# Design review: a nanobody against a KfrA DNA-binding domain protein

The target is the KfrA N-terminal DNA-binding domain-containing protein from *Noviherbaspirillum pedocola*.

Target sequence: MDAATRAKRANIKKPTSMEDALMNRRRLQDMMEGAVLSDVQAACLLMEESGRPCGVRTLQHWLKGDASKVSNRCPDWAVLALEQGLKKRLPS

Starting nanobody (VHH) sequence: QVQLVESGGGSVQAGGSLRLSCAASGVTDGIDYMGWFRQAPGKQREFVAAIMLRDGGTYYADSVKGRFTITRDNAKNTMYLQMDSLKPEDTAVYYCNAEVLESPFHVSFYWGQGTQVTVSS

This is the structural model for those sequences.
Amino acid sequence: MDAATRAKRANIKKPTSMEDALMNRRRLQDMMEGAVLSDVQAACLLMEESGRPCGVRTLQHWLKGDASKVSNRCPDWAVLALEQGLKKRLPS
Amino acid sequence: QVQLVESGGGSVQAGGSLRLSCAASGVTDGIDYMGWFRQAPGKQREFVAAIMLRDGGTYYADSVKGRFTITRDNAKNTMYLQMDSLKPEDTAVYYCNAEVLESPFHVSFYWGQGTQVTVSS
């Protein structure tokens, strides 16, 4: 189940599972590589698209940290926000 | 413990200017970034601007580029947002935000109380 499908069903606050976080990590990495985004550029695009804070240290934890720790788990909203931010930047 | 205190909000006519300040206190291990978000009635909170404290880089939402300038006084842990050429669409509560290093492996986000900016036609 991808991040977009999970987000549509999420009316209940609960932590992202380690499995879902690792899927989200891979998707985020793929988008950043495809768009040639630095960590700083990705963090700022996430903030612009979501209205949520996201510093570079937080992003690096999502991309590289020990996903057994909940604080390092890439949330669904980050994947969705980066997707939307990149769509906005594509040529018409 | 960590506190962000905003100041400088108010009312101005369209085309006018305001300068917001955000002073950070209680920080022990450092700040990763400081920034501004805003929320207008009936809208979602949106990012306005940020300054990344390790390299000094500044970043702006598309809607404010060229009109707003974020700066920092490193000695005082104080950030400023100079807002020029203000438009009625800039009317919102502006919130200071920071990502603060709590330990080598833990960060927290802090928010100020918000300061109202109102731009009249």
């Amino acid at each position: 189940m991808d991040a977009a499908t999970r987000a549509k069903r999420a009316n209940i606050k609960k932590p992202t599972s380690m499995e879902d976080a690792l899927m989200n990590r891979r998707r985020l990495q793929d988008m950043m590589e495809g768009a040639v985004l630095s960590d700083v550029q990705a963090a700022c695009l996430l903030m612009e698209e979501s209205g949520r804070p996201c510093g570079v240290r937080t992003l690096q934890h999502w991309l590289k940290g020990d996903a057994s720790k909940v604080s390092n788990r890439c949330p669904d909203w980050a994947v969705l926000a980066l997707e939307q931010g990149l769509k906005k930047r594509l040529p018409s | 413990q960590v506190q962000l205190v905003e100041s400088g909000g108010g009312s101005v006519q369209a085309g006018g200017s305001l300068r917001l300040s955000c002073a950070a206190s209680g920080v022990t291990d450092g700040i990763d970034y400081m920034g501004w978000f805003r929320q207008a009635p009936g809208k979602q909170r949106e990012f306005v601007a940020a300054i990344m404290l390790r390299d000094g880089g500044t970043y702006y939402a598309d809607s404010v580029k060229g009109r707003f300038t974020i700066t920092r006084d490193n000695a005082k842990n104080t950030m400023y947002l100079q807002m020029d050429s203000l438009k009625p669409e800039d009317t919102a509560v502006y919130y200071c935000n920071a990502e603060v290093l709590e330990s080598p492996f833990h960060v927290s986000f802090y928010w100020g109380q918000g300061t109202q900016v109102t731009v009249s036609s």

All structures and binding outcomes here are computed predictions, with no laboratory measurement behind them.

## The binder's loops along target Val40 to Thr58

The first round makes the swap Asp32Pro in CDR1 (numbering is sequential along each chain). The aspartate hydrogen-bonds to the backbone of target Val56 and Arg57. The variant ranks worse than the starting design, which remains the parent sequence, the base for the next swap. Pro32 keeps no steady contact with the target, and its inability to replace those hydrogen bonds is the likely cost.

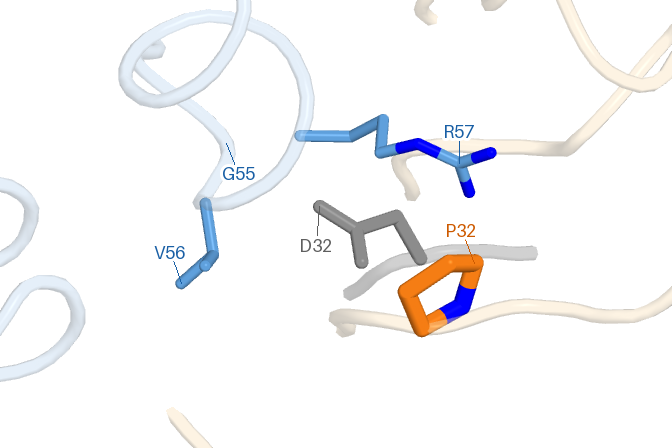
Asp32Pro beside target Gly55, Val56 and Arg57, with the old side chain in gray, the new one in orange and target residues in blue. Only one of the repeated predictions is pictured each time, with dashes for its possible hydrogen bonds; some don't hold up in repeat predictions, and the text doesn't count them.

In CDR2, Tyr59Leu replaces a ring that rests against Val40 and Cys44 on a target helix. The swap is predicted to weaken binding greatly. The complex can no longer be modelled with confidence, so the leucine's contacts are unknown. A shorter, branched side chain may be unable to cover the helix as the ring does.

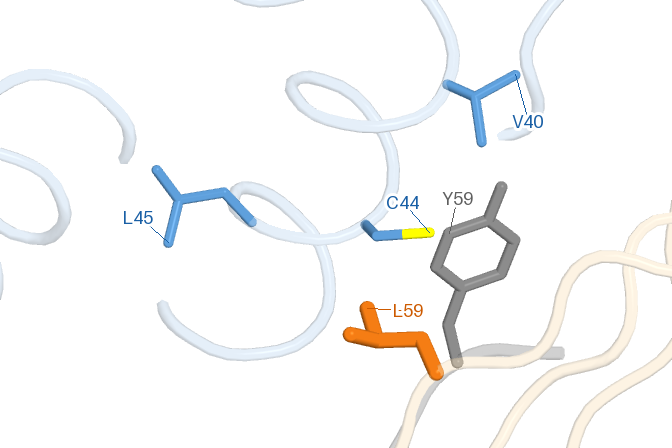
Tyr59Leu with target Val40, Cys44 and Leu45.

Tyr33Trp enlarges a CDR1 residue that lies against target Met47 and Gly55. The modelled interaction gets weaker. Tryptophan touches the same residues, but neighbouring binder Asp32 loses its hydrogen bond to the target's Val56 backbone. The extra bulk seems to disturb the loop without reaching a new partner.

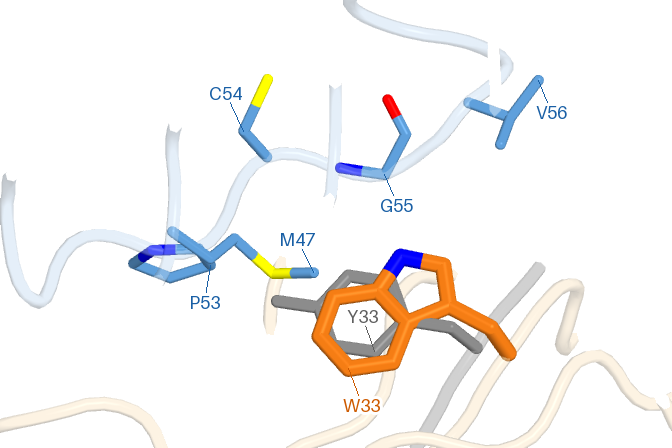
Tyr33Trp among target Met47, Pro53, Cys54, Gly55 and Val56.

The next round tries Glu99Phe in CDR3. The glutamate sits against target Gly55 and hydrogen-bonds to its backbone and to target Thr58. This swap is predicted to be strongly deleterious. No reliable binding pose emerges, plausibly because a large nonpolar ring cannot satisfy these polar groups.

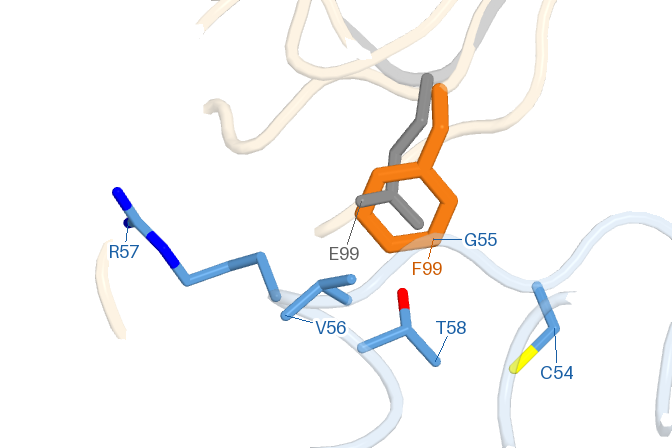
Glu99Phe laid onto the parent's pose, beside target Cys54 through Thr58.

Tyr59Asp puts a short acid in place of the CDR2 ring covering target Val40 and Cys44. It ranks far worse than the parent sequence. As with leucine, the binder's placement becomes uncertain. Similar results from a hydrophobic and a charged replacement suggest that tyrosine's size and flat shape matter here.

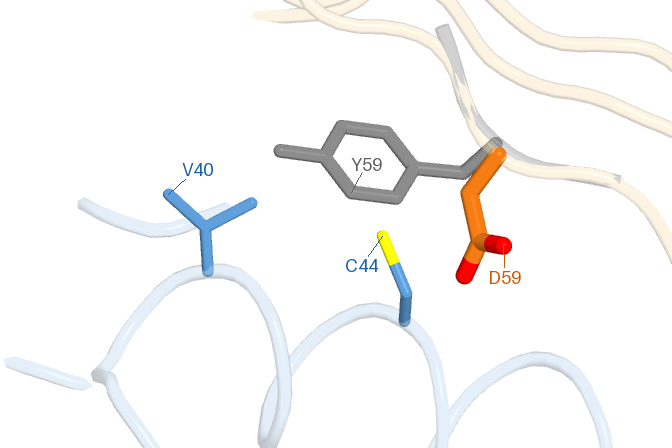
Tyr59Asp superimposed on the parent's pose, near target Val40 and Cys44.

Also in CDR2, Ala50Pro changes a residue that only grazes target Met47. The swap is expected to reduce affinity. Proline does settle against Met47, and binder Tyr59 gains a hydrogen bond to target Glu48, but Tyr59 leaves target Val40 and binder Ala61 leaves Glu48. Proline's constrained backbone may shift its neighbours enough to outweigh the added contacts.

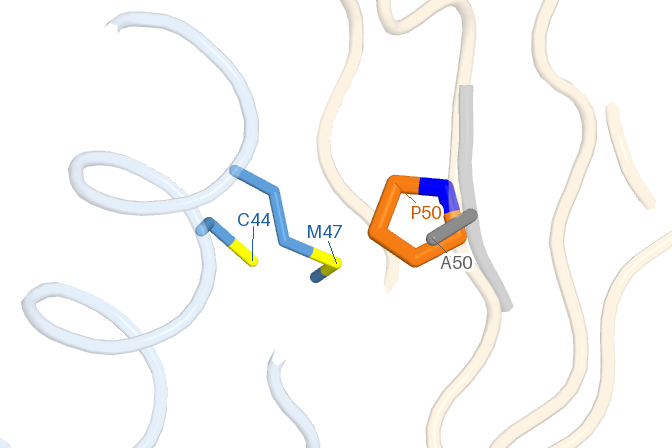
Ala50Pro with target Cys44 and Met47.

Asp32Tyr returns to the CDR1 acid that bonds to the backbone of target Val56 and Arg57. The modelled interaction gets much weaker, and there is no trustworthy pose from which to read contacts. Tyrosine removes the carboxylate, as proline does, and its bulk may add crowding to that loss.

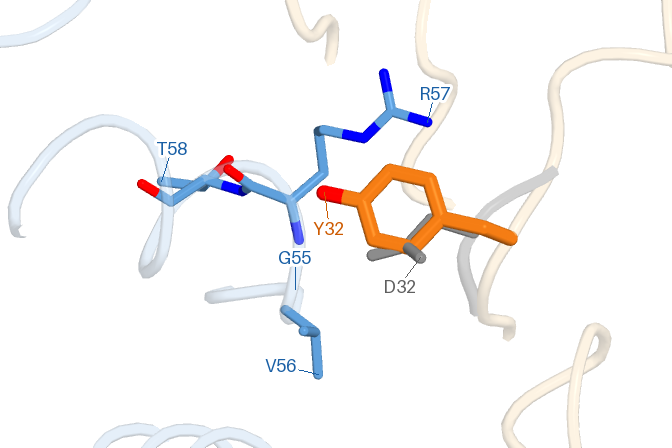
Asp32Tyr placed on the parent's pose, alongside target Gly55, Val56, Arg57 and Thr58.

## CDR3 at the target's Pro53 loop and Arg57 helix

Phe109Trp enlarges the CDR3 ring lying on target Pro53 and Cys54. The variant ranks worse. Tryptophan extends its contact to target Gly55, while binder Asp32 gains a salt bridge with target Arg57 but loses its bond to the Val56 backbone. The larger ring may nudge the binder away from a better hydrogen-bonding arrangement.

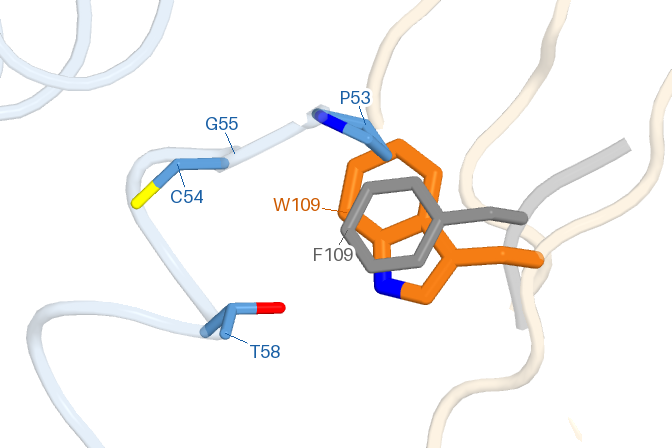
Phe109Trp against target Pro53, Cys54, Gly55 and Thr58.

Glu99Asn shortens and neutralizes the CDR3 side chain that hydrogen-bonds to target Thr58 and the Gly55 backbone. It is predicted to weaken binding sharply. The binder again lacks a dependable pose. Taken with the phenylalanine result, this suggests that polarity alone is insufficient and that the site calls for glutamate's reach, its charge or both.

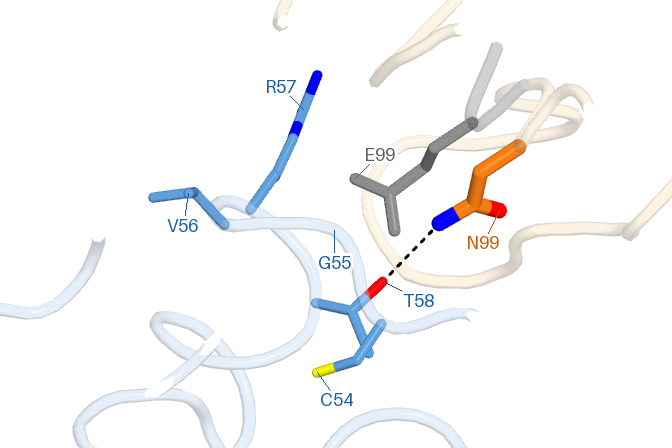
Glu99Asn beside target Cys54 through Thr58.

Phe109Asn exchanges the ring on target Pro53 and Cys54 for a small amide. The variant ranks better and becomes the parent sequence. Asn109 keeps only the Pro53 contact, and packing is also lost between binder Glu99 and target Gly55 and between binder Val107 and target Arg57. These losses do not explain the gain, though the contrast with tryptophan suggests that less bulk suits this position.

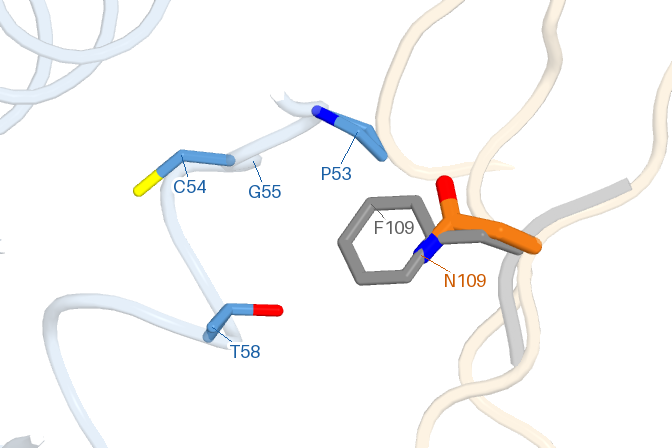
Phe109Asn with target Pro53, Cys54, Gly55 and Thr58.

On that background, Val107Glu alters a CDR3 residue that now just brushes target Thr58 and His61. The swap is expected to enhance affinity, and it is carried forward with Asn109. Glu107 lies against target Arg57, forms a salt bridge with it and hydrogen-bonds to target His61. The backbone of binder Pro104 switches its hydrogen bond from His61 to Arg57. A longer, acidic side chain probably complements this basic patch in a way valine cannot.

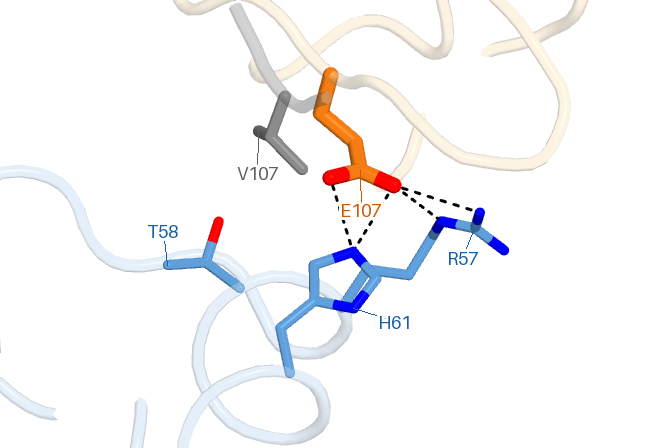
Val107Glu near target Arg57, Thr58 and His61.

Pro104Val changes the CDR3 residue whose backbone now bonds to target Arg57. The effect is predicted to be roughly neutral, so the parent sequence keeps proline. Valine makes the same hydrogen bond, which fits a main-chain contact that depends little on the side chain.

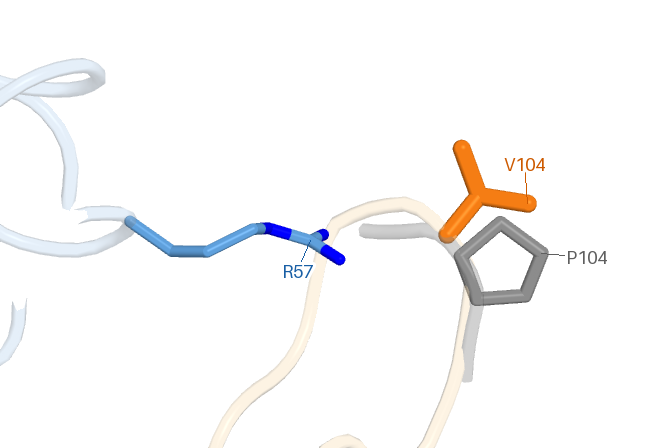
Pro104Val next to target Arg57.

## Around the target's Val40 helix and Gly55 loop

Tyr33His puts a smaller, more polar ring where CDR1 meets target Met47 and Gly55. It ranks far worse than the parent sequence. Histidine only skims target Met47, Cys54 and Gly55, and the binder's framework residue Phe37 also loses contact with Met47. With tryptophan disfavored too, tyrosine appears to be the best fit of these rings for the available space.

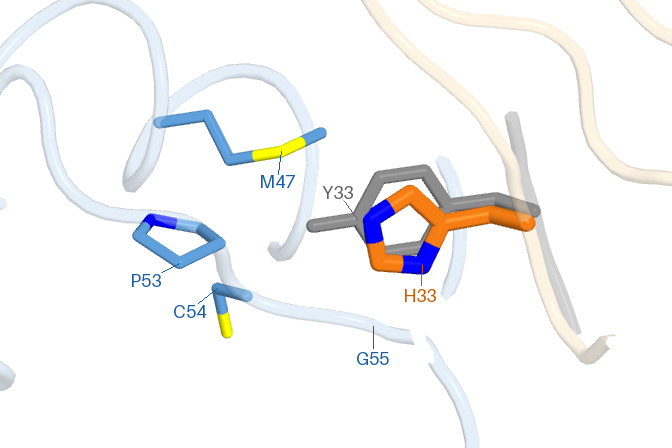
Tyr33His among target Met47, Pro53, Cys54 and Gly55.

Asp32Ser trims the CDR1 acid, which in this parent rests on target Arg57 as well as bonding to the Val56 and Arg57 backbone. The swap is predicted to be deleterious. Serine still touches Arg57 but makes neither hydrogen bond. Backbone NH groups near the start of a helix often attract a carboxylate, and a short, neutral hydroxyl is probably a poor substitute.

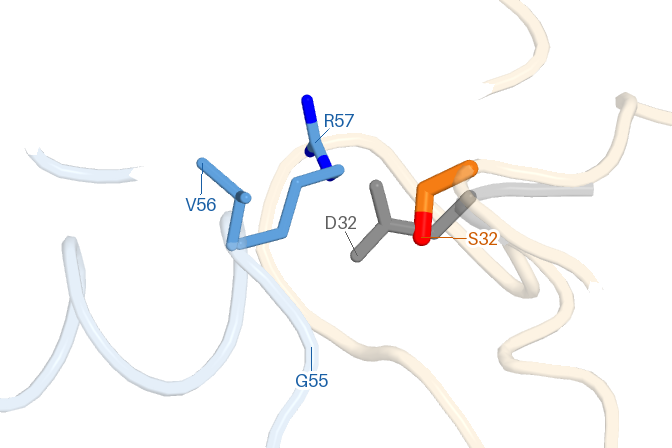
Asp32Ser with target Gly55, Val56 and Arg57.

Gly57Phe adds a ring at a position in the binder's CDR2 that has no steady target contact. The modelled interaction gets stronger, and Phe57 joins Glu107 and Asn109 in the parent sequence. The new ring covers target Val40 and Cys44. Binder Tyr59 gives up Val40 to lie against target Glu48 and hydrogen-bond with it, while binder Phe37 loses target Pro53. Fuller burial of the helix's hydrophobic face is the likely benefit.

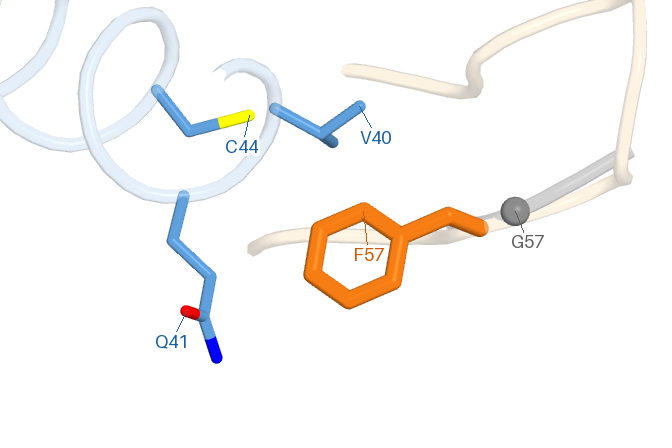
Gly57Phe beside target Val40, Gln41 and Cys44.

At the base of CDR3, Asn97Trp replaces a residue in only glancing contact with target Pro53. This round's swap is predicted to weaken binding. Tryptophan spreads across target Met47, Pro53, Cys54 and Gly55, but binder Asp32 loses its bonds to the target backbone and binder Glu107 loses its salt bridge with target Arg57. The ring may act as a wedge, gaining packing at the expense of more valuable polar contacts.

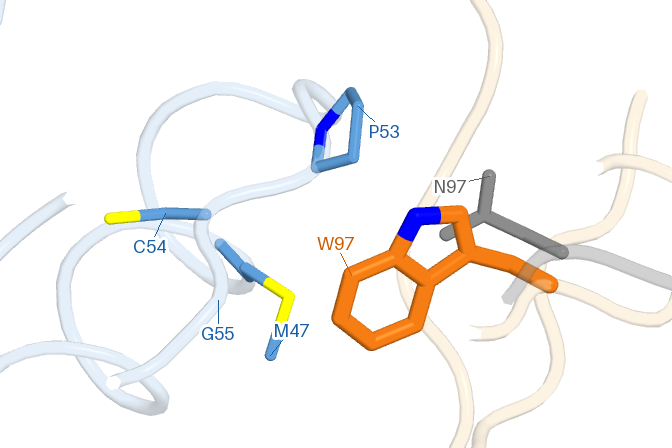
Asn97Trp with target Met47, Pro53, Cys54 and Gly55.

Asp32Leu substitutes a nonpolar side chain of similar shape for the acid bonded to the backbone of target Val56 and Arg57. The variant ranks worse. Leucine leans on Arg57 without hydrogen-bonding, and binder Leu101 loses its own contact with that arginine. In line with the other swaps at this position, the carboxylate seems to matter more than filling the space.

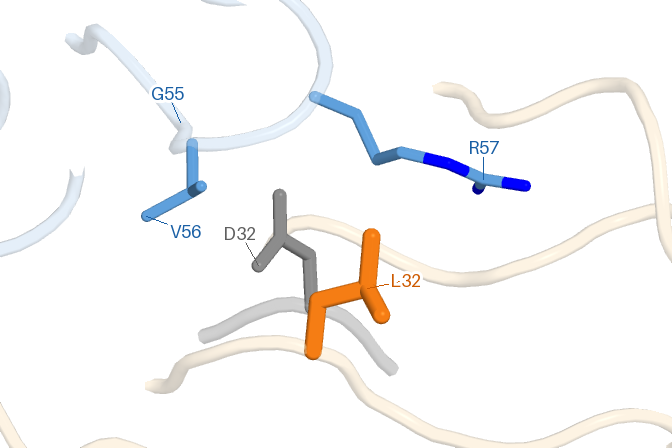
Asp32Leu near target Gly55, Val56 and Arg57.

## The whole interface

The best design overall is Gly57Phe/Val107Glu/Phe109Asn. It ranks far better than the starting nanobody, and its interface is predicted with confidence.

Final sequence: QVQLVESGGGSVQAGGSLRLSCAASGVTDGIDYMGWFRQAPGKQREFVAAIMLRDGFTYYADSVKGRFTITRDNAKNTMYLQMDSLKPEDTAVYYCNAEVLESPFHESNYWGQGTQVTVSS

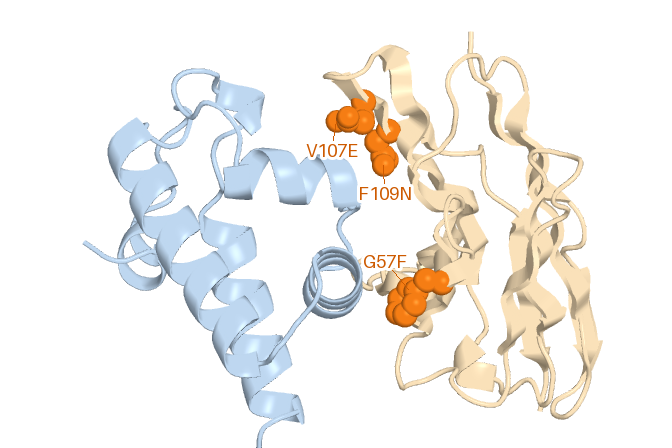
The final complex, with the target in pale blue, the binder in pale orange and the side chains that differ from the start as orange spheres.

Against the target's Val56 to His61 stretch, the predictions favor well-placed acids. Binder Asp32 bonds to the target backbone, Glu99 to Thr58, and Glu107 to Arg57 and His61. Nearby, binder position 104 acts through its main chain and tolerates either proline or valine.

Along the target's Val40 to Glu48 helix, they favor aromatic side chains on the binder: Tyr33 on Met47, Phe57 on Val40 and Cys44, and Tyr59 on Cys44 and Glu48. The binder's framework also meets this helix and the following loop through Phe37, Arg45, Phe47, Ala61, Asp62 and Trp111, although no round tests those positions. Beside target Pro53, a small asparagine is preferred at binder positions 97 and 109.

The predictions argue against removing the binder's acids at 32 and 99, replacing its tyrosines at 33 and 59, placing proline at 50, or placing tryptophan at 33, 97 or 109. Each of those tryptophans costs Asp32 hydrogen bonding to the target backbone, so added packing looks most promising where it leaves those bonds intact.